A binder for this target, a DUF4303 domain-containing protein (the sequence shown may be one domain of it), had to solve two chemical problems at once. The site mixes greasy and aromatic surface with charged groups of both signs, so a good partner must cover the first without leaving the second unpaired. The starting point was a nanobody whose three variable loops (CDRs) and part of its framework already lay across that surface. Both the structures and the verdicts on each design here come from computation; no binding was measured. Numbering is sequential along each chain as shown.

Target sequence: MLRMNKKMSDLINDMSCKTKSLPADLSNYISMGFCKRNGCQLLAALSSKDVNVDLETFPDKTGYECFFNSVHIDDYVESNYLDNAFLFIDELFKAWRQHNKNELVNAIVSKDEFGVVVKFHLERIGESWVSDNLEKYEEAILIANSTVDLPSIISSPGGTQISPTIVEIMRPE

Starting nanobody: QVQLVESGGGLVQAGGSLRLSCAASGFLSGLSDMAWYRQAPGKEREWVAAIMNIARKHKYADSVKGRFTISRDNAKNTVYLQMNSLKPEDTAVYYCYVKRRGEYWGQGTQVTVSA

Backbone model:
Amino acid sequence: MLRMNKKMSDLINDMSCKTKSLPADLSNYISMGFCKRNGCQLLAALSSKDVNVDLETFPDKTGYECFFNSVHIDDYVESNYLDNAFLFIDELFKAWRQHNKNELVNAIVSKDEFGVVVKFHLERIGESWVSDNLEKYEEAILIANSTVDLPSIISSPGGTQISPTIVEIMRPE
Amino acid sequence: QVQLVESGGGLVQAGGSLRLSCAASGFLSGLSDMAWYRQAPGKEREWVAAIMNIARKHKYADSVKGRFTISRDNAKNTVYLQMNSLKPEDTAVYYCYVKRRGEYWGQGTQVTVSA
Repeated sequence: MLRMNKKMSDLINDMSCKTKSLPADLSNYISMGFCKRNGCQLLAALSSKDVNVDLETFPDKTGYECFFNSVHIDDYVESNYLDNAFLFIDELFKAWRQHNKNELVNAIVSKDEFGVVVKFHLERIGESWVSDNLEKYEEAILIANSTVDLPSIISSPGGTQISPTIVEIMRPE
Repeated sequence: QVQLVESGGGLVQAGGSLRLSCAASGFLSGLSDMAWYRQAPGKEREWVAAIMNIARKHKYADSVKGRFTISRDNAKNTVYLQMNSLKPEDTAVYYCYVKRRGEYWGQGTQVTVSA
């Protein structure tokens, strides 16, 4: 499953795909692996904070996961935020597929004029972080689950333009 | 470095209103998730409200729903907590919180609600 709004598809279609590898700091968050807390899947590096937040504080486990599993790409690079975000979720999905063969995770990329944030959570029936109508958001938004090979889709030289309608039609059954 | 400065606390009678501000300075974009926590004497710190960067999601603790409103001014890098219909049990030190590469807390602002 891969979904995005028009703001995101326009940005991707104008990208030059300059970034070849993820900065070490970002890769380290992934290489430190995953842990489980209160039935939630977290990046271990992001779960060791002193913030004591009960699960009841969030409406669901997706909200709990998106609170902890949040990375501001603009904290780690000076430019090419989207390129780095897509490399990050590609590495994240590869690590997740090795970690857990039976469950999927969703990654959410959001961009405004200041930077790019990646959030991720376990895929659960009836739970979502964002609305079904991505066009109502002011941010550029992309959502992918861990079955997607996102860099191959986005990095294709002279390849197919990405549109929200085509992506929604390609939704898995 | 991120710095958070809370203001707007004070003494108010029950039923009154206060508006808290949290000004963020340093390297902070408008995409940050920002939250308000509060801590009453002898109690654990509790989450009050959050504004999440995607979709302007606003989340509230059940004890404050309908009375408190969180908002953000991205041009000023400032988050607000409008507190209406205040109760004595809302008496606490209110803290602003943001998570980026690290966790950042403000120094807190005291809110006291008299009966």

In the start, the nanobody's CDR1 lay near target Phe114, Val116, Val117 and Lys119. CDR2 reached target Trp129 and its neighbors, and CDR3 placed basic side chains against target Asp25, Asp74 and Asp75. Each step below tested a pair of substitutions on the running best.

The first step combined aspartate 33 to tryptophan in CDR1 with lysine 57 to leucine in CDR2. Asp33 formed a salt bridge with target Lys119, while Lys57 packed against target Trp129 and hydrogen-bonded to its backbone. The pair was predicted to be severely damaging, and the start remained the running best. The model found no reliable placement for either new side chain, so there were no new contacts to read. A likely factor is that both substitutions removed a charge, one of them paired with Lys119.

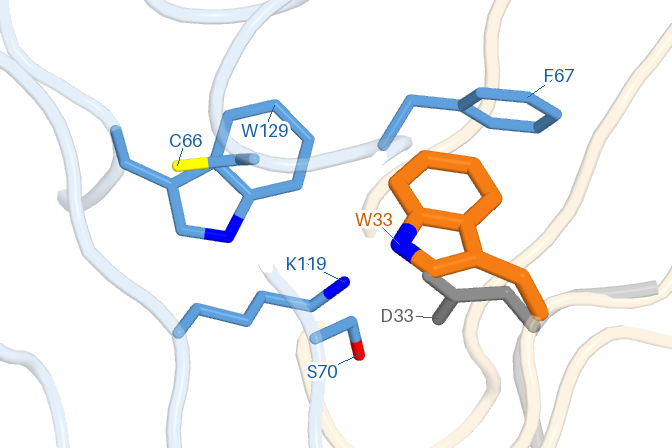
Aspartate 33 to tryptophan, with the old side chain in gray, the new one in orange and target residues Cys66, Phe67, Ser70, Lys119 and Trp129 in blue. Here and below, any dashes link polar atoms that lie close in one sampled model; the text counts only contacts that most of the models share.

Next came leucine 28 to isoleucine in CDR1 and arginine 56 to valine in CDR2. Leu28 had no steady contact with the target; Arg56 formed a salt bridge with target Glu138. Predicted binding was stronger, and both substitutions were carried forward. Ile28 still made no steady contact, but Val56 packed on target Trp129, Val130 and Ser131, and its backbone hydrogen-bonded with that of Trp129. The gain may reflect a greasy side chain suiting this largely nonpolar patch better than a charged one, although the two substitutions were not separated.

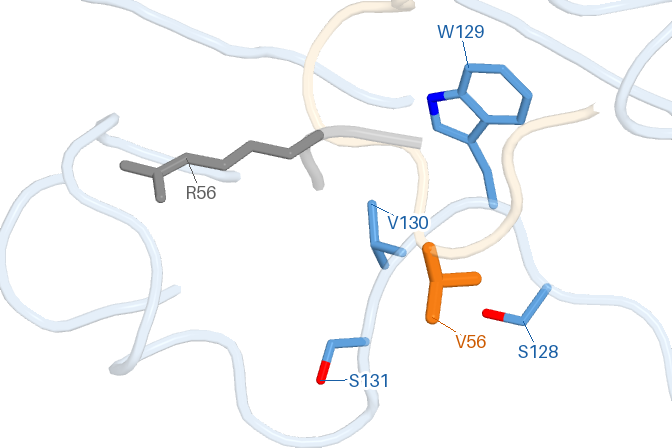
Arginine 56 to valine, beside target residues Ser128, Trp129, Val130 and Ser131.

The third step paired leucine 31 to aspartate in CDR1 with arginine 100 to glutamate in CDR3. Leu31 packed across target Ser110, Lys111, Asp112, Gly115, Val116 and Val117. Arg100 formed salt bridges with target Asp74 and Asp75 and also touched target His72. The double variant was expected to be a far weaker binder and was dropped. No trustworthy pose emerged. Plausibly, the glutamate set negative charge against negative charge, while the aspartate put a charge where a greasy side chain had been.

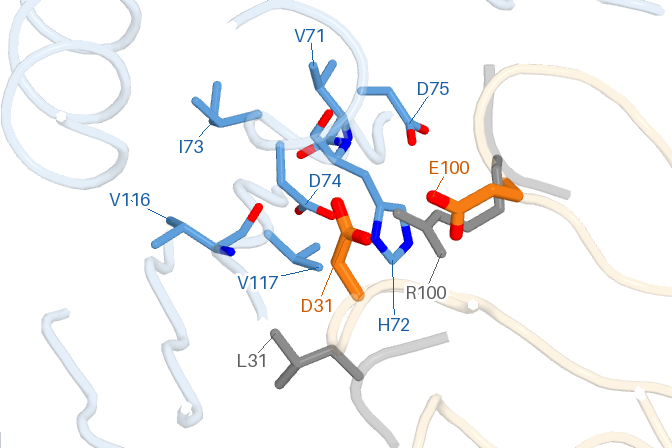
Leucine 31 to aspartate and arginine 100 to glutamate, with target residues Val71, His72, Ile73, Asp74, Asp75, Val116 and Val117.

Leucine 31 to isoleucine was then tried with aspartate 33 to proline, both in CDR1. Leu31 still covered the Val116 and Val117 side of the target, and Asp33 still paired with target Lys119. This combination, too, was expected to hurt badly, and the running best did not change. Neither new residue could be placed with confidence. Since isoleucine is as greasy as leucine, the lost charge at 33 is the simpler suspect, but the pair does not prove it.

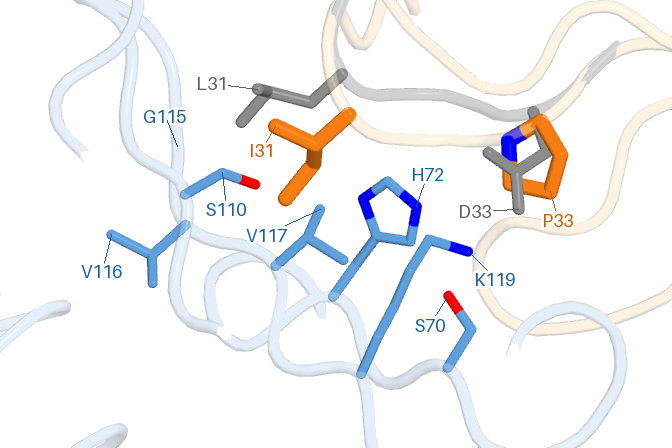
Leucine 31 to isoleucine and aspartate 33 to proline, near target residues Ser70, His72, Ser110, Gly115, Val116, Val117 and Lys119.

In CDR3, tyrosine 97 to threonine was joined with arginine 101 to serine. Tyr97 packed on target Val51. Arg101 formed a salt bridge with target Asp25, hydrogen-bonded with Asp75 and packed on Asp75 and Tyr76. Predicted binding was far weaker, so neither substitution was kept. Thr97 had no steady contact, and Ser101 kept only a hydrogen bond to Asp75. Serine carries no charge to answer Asp25, which probably contributed, as may the loss of the aromatic ring at 97.

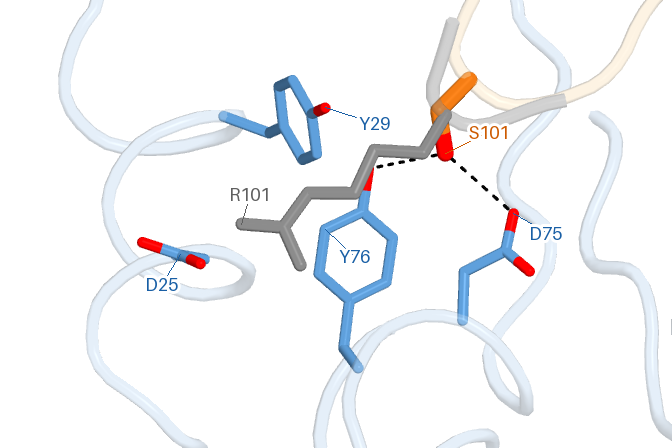
Arginine 101 to serine, with target residues Asp25, Tyr29, Asp75 and Tyr76.

Valine 56 to glycine in CDR2 and arginine 101 to tyrosine in CDR3 followed. Val56 packed on target Trp129, Val130 and Ser131, and Arg101 held its salt bridge with target Asp25. The result was predicted to be highly damaging, leaving the running best in place. The modelled pose was too uncertain to show what replaced those contacts. Glycine has no side chain to cover the greasy patch, and tyrosine has no positive charge for Asp25; either loss could matter.

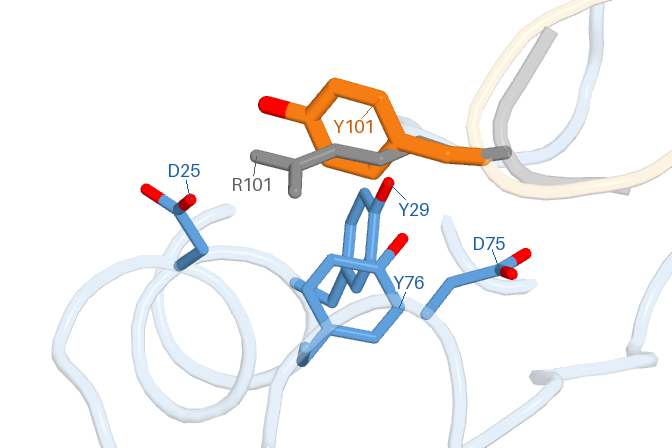
Arginine 101 to tyrosine, with target residues Asp25, Tyr29, Asp75 and Tyr76.

The next pair was serine 32 to asparagine in CDR1 and arginine 100 to tyrosine in CDR3. Ser32 made only slight contact with target His72, whereas Arg100 bridged to target Asp74 and Asp75. The variant was expected to be a much weaker binder, and both original residues stayed. Its pose was again unreliable. The missing positive charge at 100 is a reasonable explanation, though asparagine 32 was never tested alone.

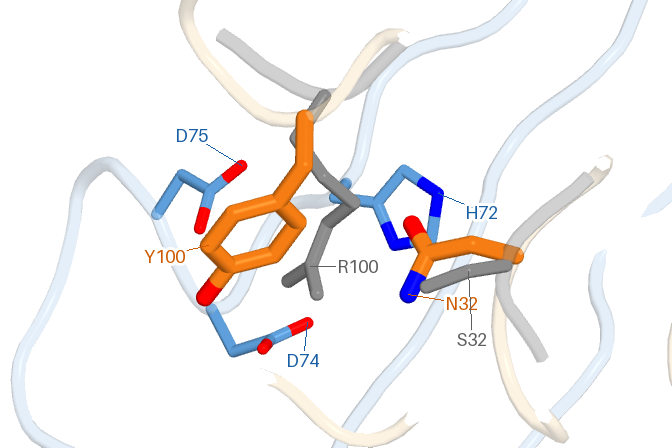
Serine 32 to asparagine and arginine 100 to tyrosine, with target residues His72, Asp74 and Asp75.

Then lysine 59 to glutamate in CDR2 was combined with glutamate 103 to lysine in CDR3. Lys59 packed on target Thr57, Phe58 and Pro59 and hydrogen-bonded to the backbone of target Glu56. Glu103 sat close to target Asp50, a residue of like charge. The swap was predicted to be tolerated, with binding about the same, and it was not carried forward. Glu59 kept its packing on Phe58 and Pro59, while Lys103 gained a salt bridge with Asp50 and a hydrogen bond to target Ser48. Elsewhere Leu31 lost some of its packing, including that on Val116 and Val117, which may have offset the new pairing.

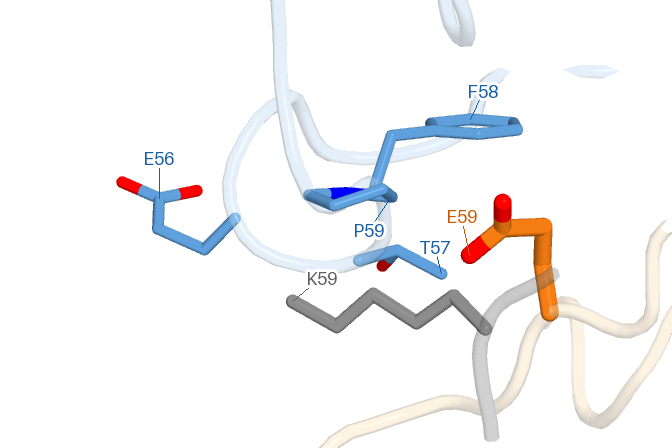
Lysine 59 to glutamate, with target residues Glu56, Thr57, Phe58 and Pro59.

Aspartate 33 to glutamine in CDR1 was tested alongside arginine 101 to leucine in CDR3. The first residue paired with target Lys119, the second with target Asp25. Together the substitutions were expected to hurt greatly, and the running best stood. No new contact could be assigned with confidence. Glutamine is polar but uncharged and leucine is greasy, so the likely cost was the loss of both charge pairs.

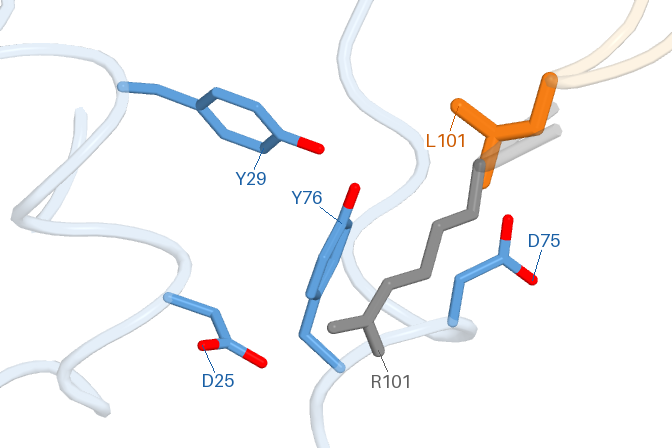
Arginine 101 to leucine, with target residues Asp25, Tyr29, Asp75 and Tyr76.

Another step joined aspartate 33 to leucine with arginine 100 to tyrosine. Asp33 still faced target Lys119, and Arg100 still faced target Asp74 and Asp75. Far weaker binding was predicted, and the pair was discarded. The model gave no dependable arrangement. Here as well, two charged partners had been replaced by uncharged side chains.

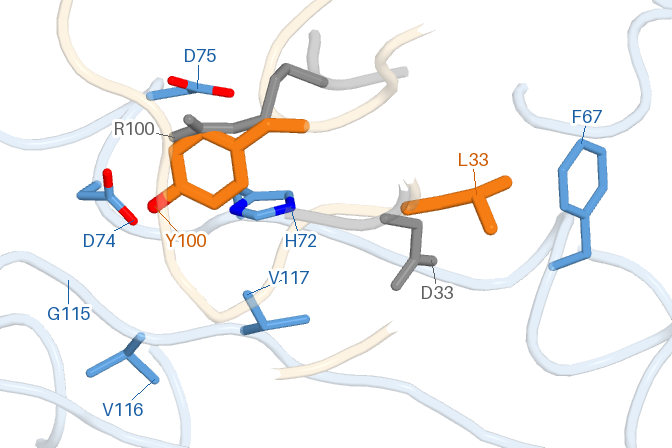
Aspartate 33 to leucine and arginine 100 to tyrosine, with target residues Phe67, His72, Asp74, Asp75, Gly115, Val116 and Val117.

Aspartate 33 to glutamine returned, now with arginine 101 to aspartate. The residues being replaced held the same salt bridges, to target Lys119 and target Asp25. This design was predicted to be far inferior, so the running best was retained. Its interface could not be modelled with confidence. An aspartate at 101 would bring negative charge toward Asp25 and Asp75, a probable source of repulsion.

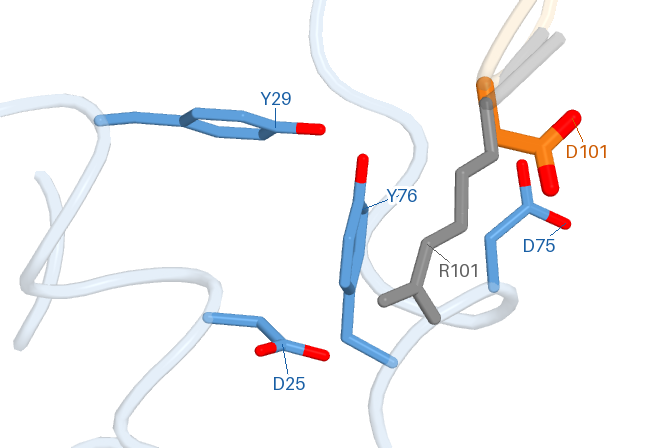
Arginine 101 to aspartate, with target residues Asp25, Tyr29, Asp75 and Tyr76.

Two neighbors in CDR3 changed next: lysine 99 to aspartate and arginine 100 to threonine. Lys99 only grazed target Leu46, Phe67, Phe68 and His72, while Arg100 held target Asp74 and Asp75. The pair was expected to be strongly damaging and went no further. Neither residue had a dependable new position. Both changes stripped positive charge from a loop facing acidic residues, which fits the prediction without dividing the blame.

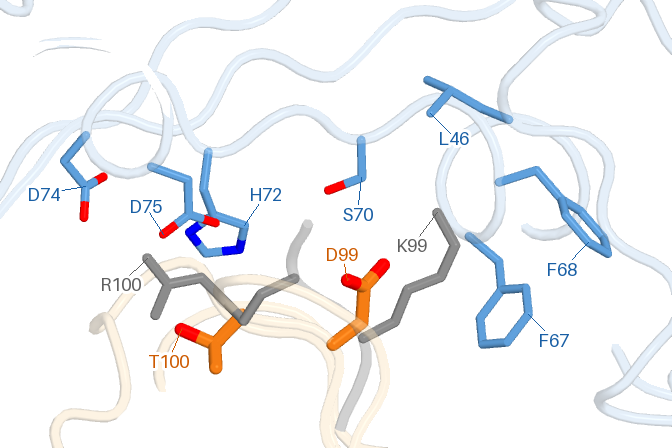
Lysine 99 to aspartate and arginine 100 to threonine, with target residues Leu46, Phe67, Phe68, Ser70, His72, Asp74 and Asp75.

Isoleucine 54 to phenylalanine in CDR2 was paired with the milder arginine 100 to lysine in CDR3. Ile54 packed on target Ser110, Trp129, Val130, Tyr137, Glu139 and Ile141. Arg100 combined its salt bridges with a hydrogen bond to target His72. Even so, the variant was expected to be a far weaker binder, and neither substitution was adopted. Phe54 lost its packing on Trp129 and Val130; Lys100 kept both salt bridges but not the hydrogen bond. These modest losses do not fully explain so large a drop.

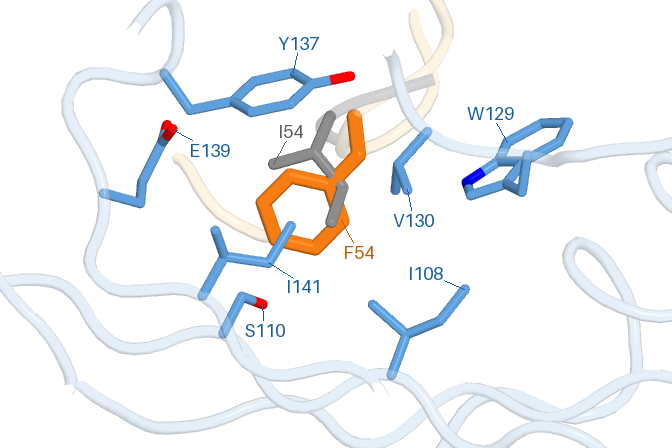
Isoleucine 54 to phenylalanine, with target residues Ile108, Ser110, Trp129, Val130, Tyr137, Glu139 and Ile141.

Asparagine 53 to aspartate in CDR2 accompanied tyrosine 97 to glycine in CDR3. Asn53 hydrogen-bonded to target Ser110 and, through its backbone, to target Trp129; Tyr97 packed on target Val51. Predicted binding was much weaker, and the running best was unchanged. Asp53 formed a new salt bridge with target Lys119, but Gly97 had no steady contact. Losing the aromatic side chain at 97 may have outweighed the added charge pair.

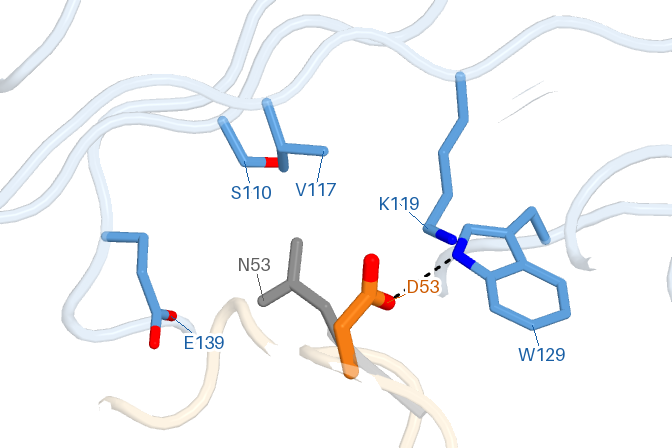
Asparagine 53 to aspartate, with target residues Ser110, Val117, Lys119, Trp129 and Glu139.

The following step put serine 29 to phenylalanine in CDR1 together with lysine 59 to histidine in CDR2. Ser29 packed on target Phe114, and Lys59 lay over target Thr57, Phe58 and Pro59. The pair was predicted to be advantageous, and both substitutions joined the running best. Phe29 had no steady contact of its own, while His59 kept Phe58 and Pro59 but lost the hydrogen bond to Glu56. Neighboring Ile28 now packed on target Asp74. The listed contacts do not account for the gain.

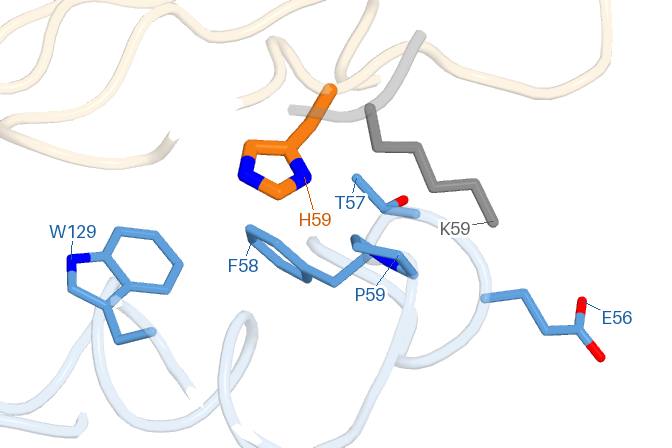
Lysine 59 to histidine, with target residues Glu56, Thr57, Phe58, Pro59 and Trp129.

From that design, isoleucine 28 to threonine in CDR1 was combined with glutamate 103 to serine in CDR3. Ile28 packed on target Asp74 and Phe114; Glu103 hydrogen-bonded to target Ser48 but sat near the like-charged Asp50. The new design was expected to be a stronger binder, and it became the running best. Thr28 kept both packing contacts and added a hydrogen bond to Asp74, and Ser103 hydrogen-bonded to Asp50. Small polar groups probably suited these acidic neighbors better than a greasy or negatively charged side chain.

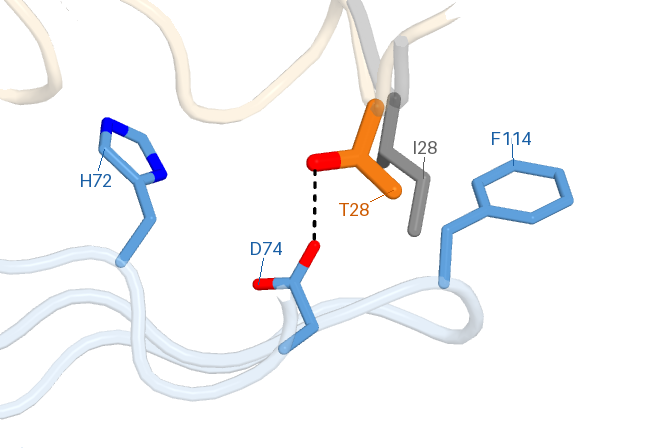
Isoleucine 28 to threonine, with target residues His72, Asp74 and Phe114.

The last step set valine 56 to glycine beside arginine 101 to phenylalanine. Val56 packed on target Val130 and Ser131, with a backbone hydrogen bond to Trp129, and Arg101 bridged to target Asp25. Predicted binding was weaker, and the substitutions were rejected. Gly56 had no steady contact, and Phe101 packed only on target Tyr76. An aromatic ring can cover Tyr76 but cannot supply the charge that Asp25 had been paired with.

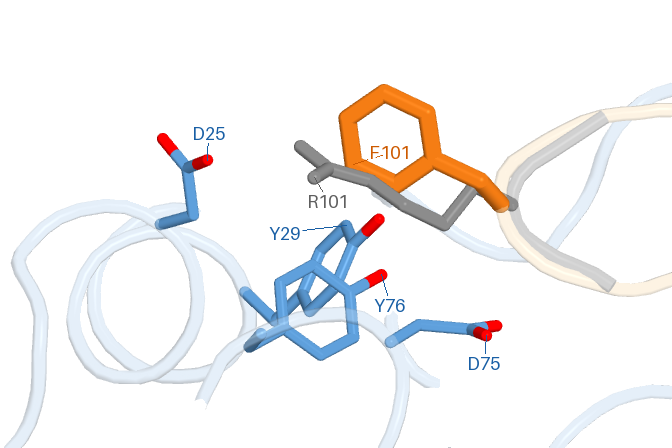
Arginine 101 to phenylalanine, with target residues Asp25, Tyr29, Asp75 and Tyr76.

The overall best was therefore the design carrying threonine 28, phenylalanine 29, valine 56, histidine 59 and serine 103, predicted to be a far stronger binder than the start.

Final nanobody: QVQLVESGGGLVQAGGSLRLSCAASGFTFGLSDMAWYRQAPGKEREWVAAIMNIAVKHHYADSVKGRFTISRDNAKNTVYLQMNSLKPEDTAVYYCYVKRRGSYWGQGTQVTVSA

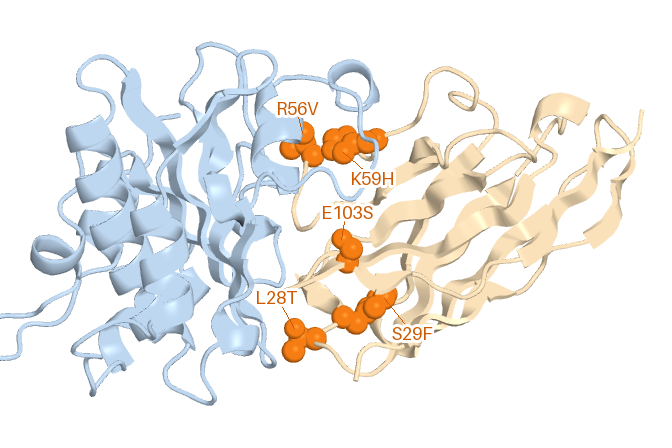
The whole final complex, with the target in pale blue, the nanobody in pale orange and the side chains that differ from the start as orange spheres.

Taken together, the predictions favor a binder that matches this target's charges and covers its greasy patches. On the nanobody, position 33 wants a negative charge for target Lys119: tryptophan, proline, glutamine and leucine all appeared in much weaker predicted designs. Positions 100 and 101 want arginine, facing target Asp74 and Asp75 and target Asp25. Uncharged or acidic replacements there always accompanied a loss, and even lysine at 100 did, though alongside another change. All these substitutions came in pairs, so the size of each effect remains uncertain.

Between the charges, the predictions favor leucine at 31 against target Val116 and Val117, isoleucine at 54, valine at 56 near target Trp129 and Val130, and tyrosine at 97 on target Val51. Glycine at 56 or 97 is best avoided, again with the caution that neither was tested alone. Threonine at 28 and serine at 103 appear to suit target Asp74 and Asp50. Position 59 looks more forgiving, since lysine, glutamate and histidine all kept contact with target Phe58 and Pro59. Above all, the predictions advise against placing negative charge beside the target's aspartates, or giving up an existing charge pair for size or grease.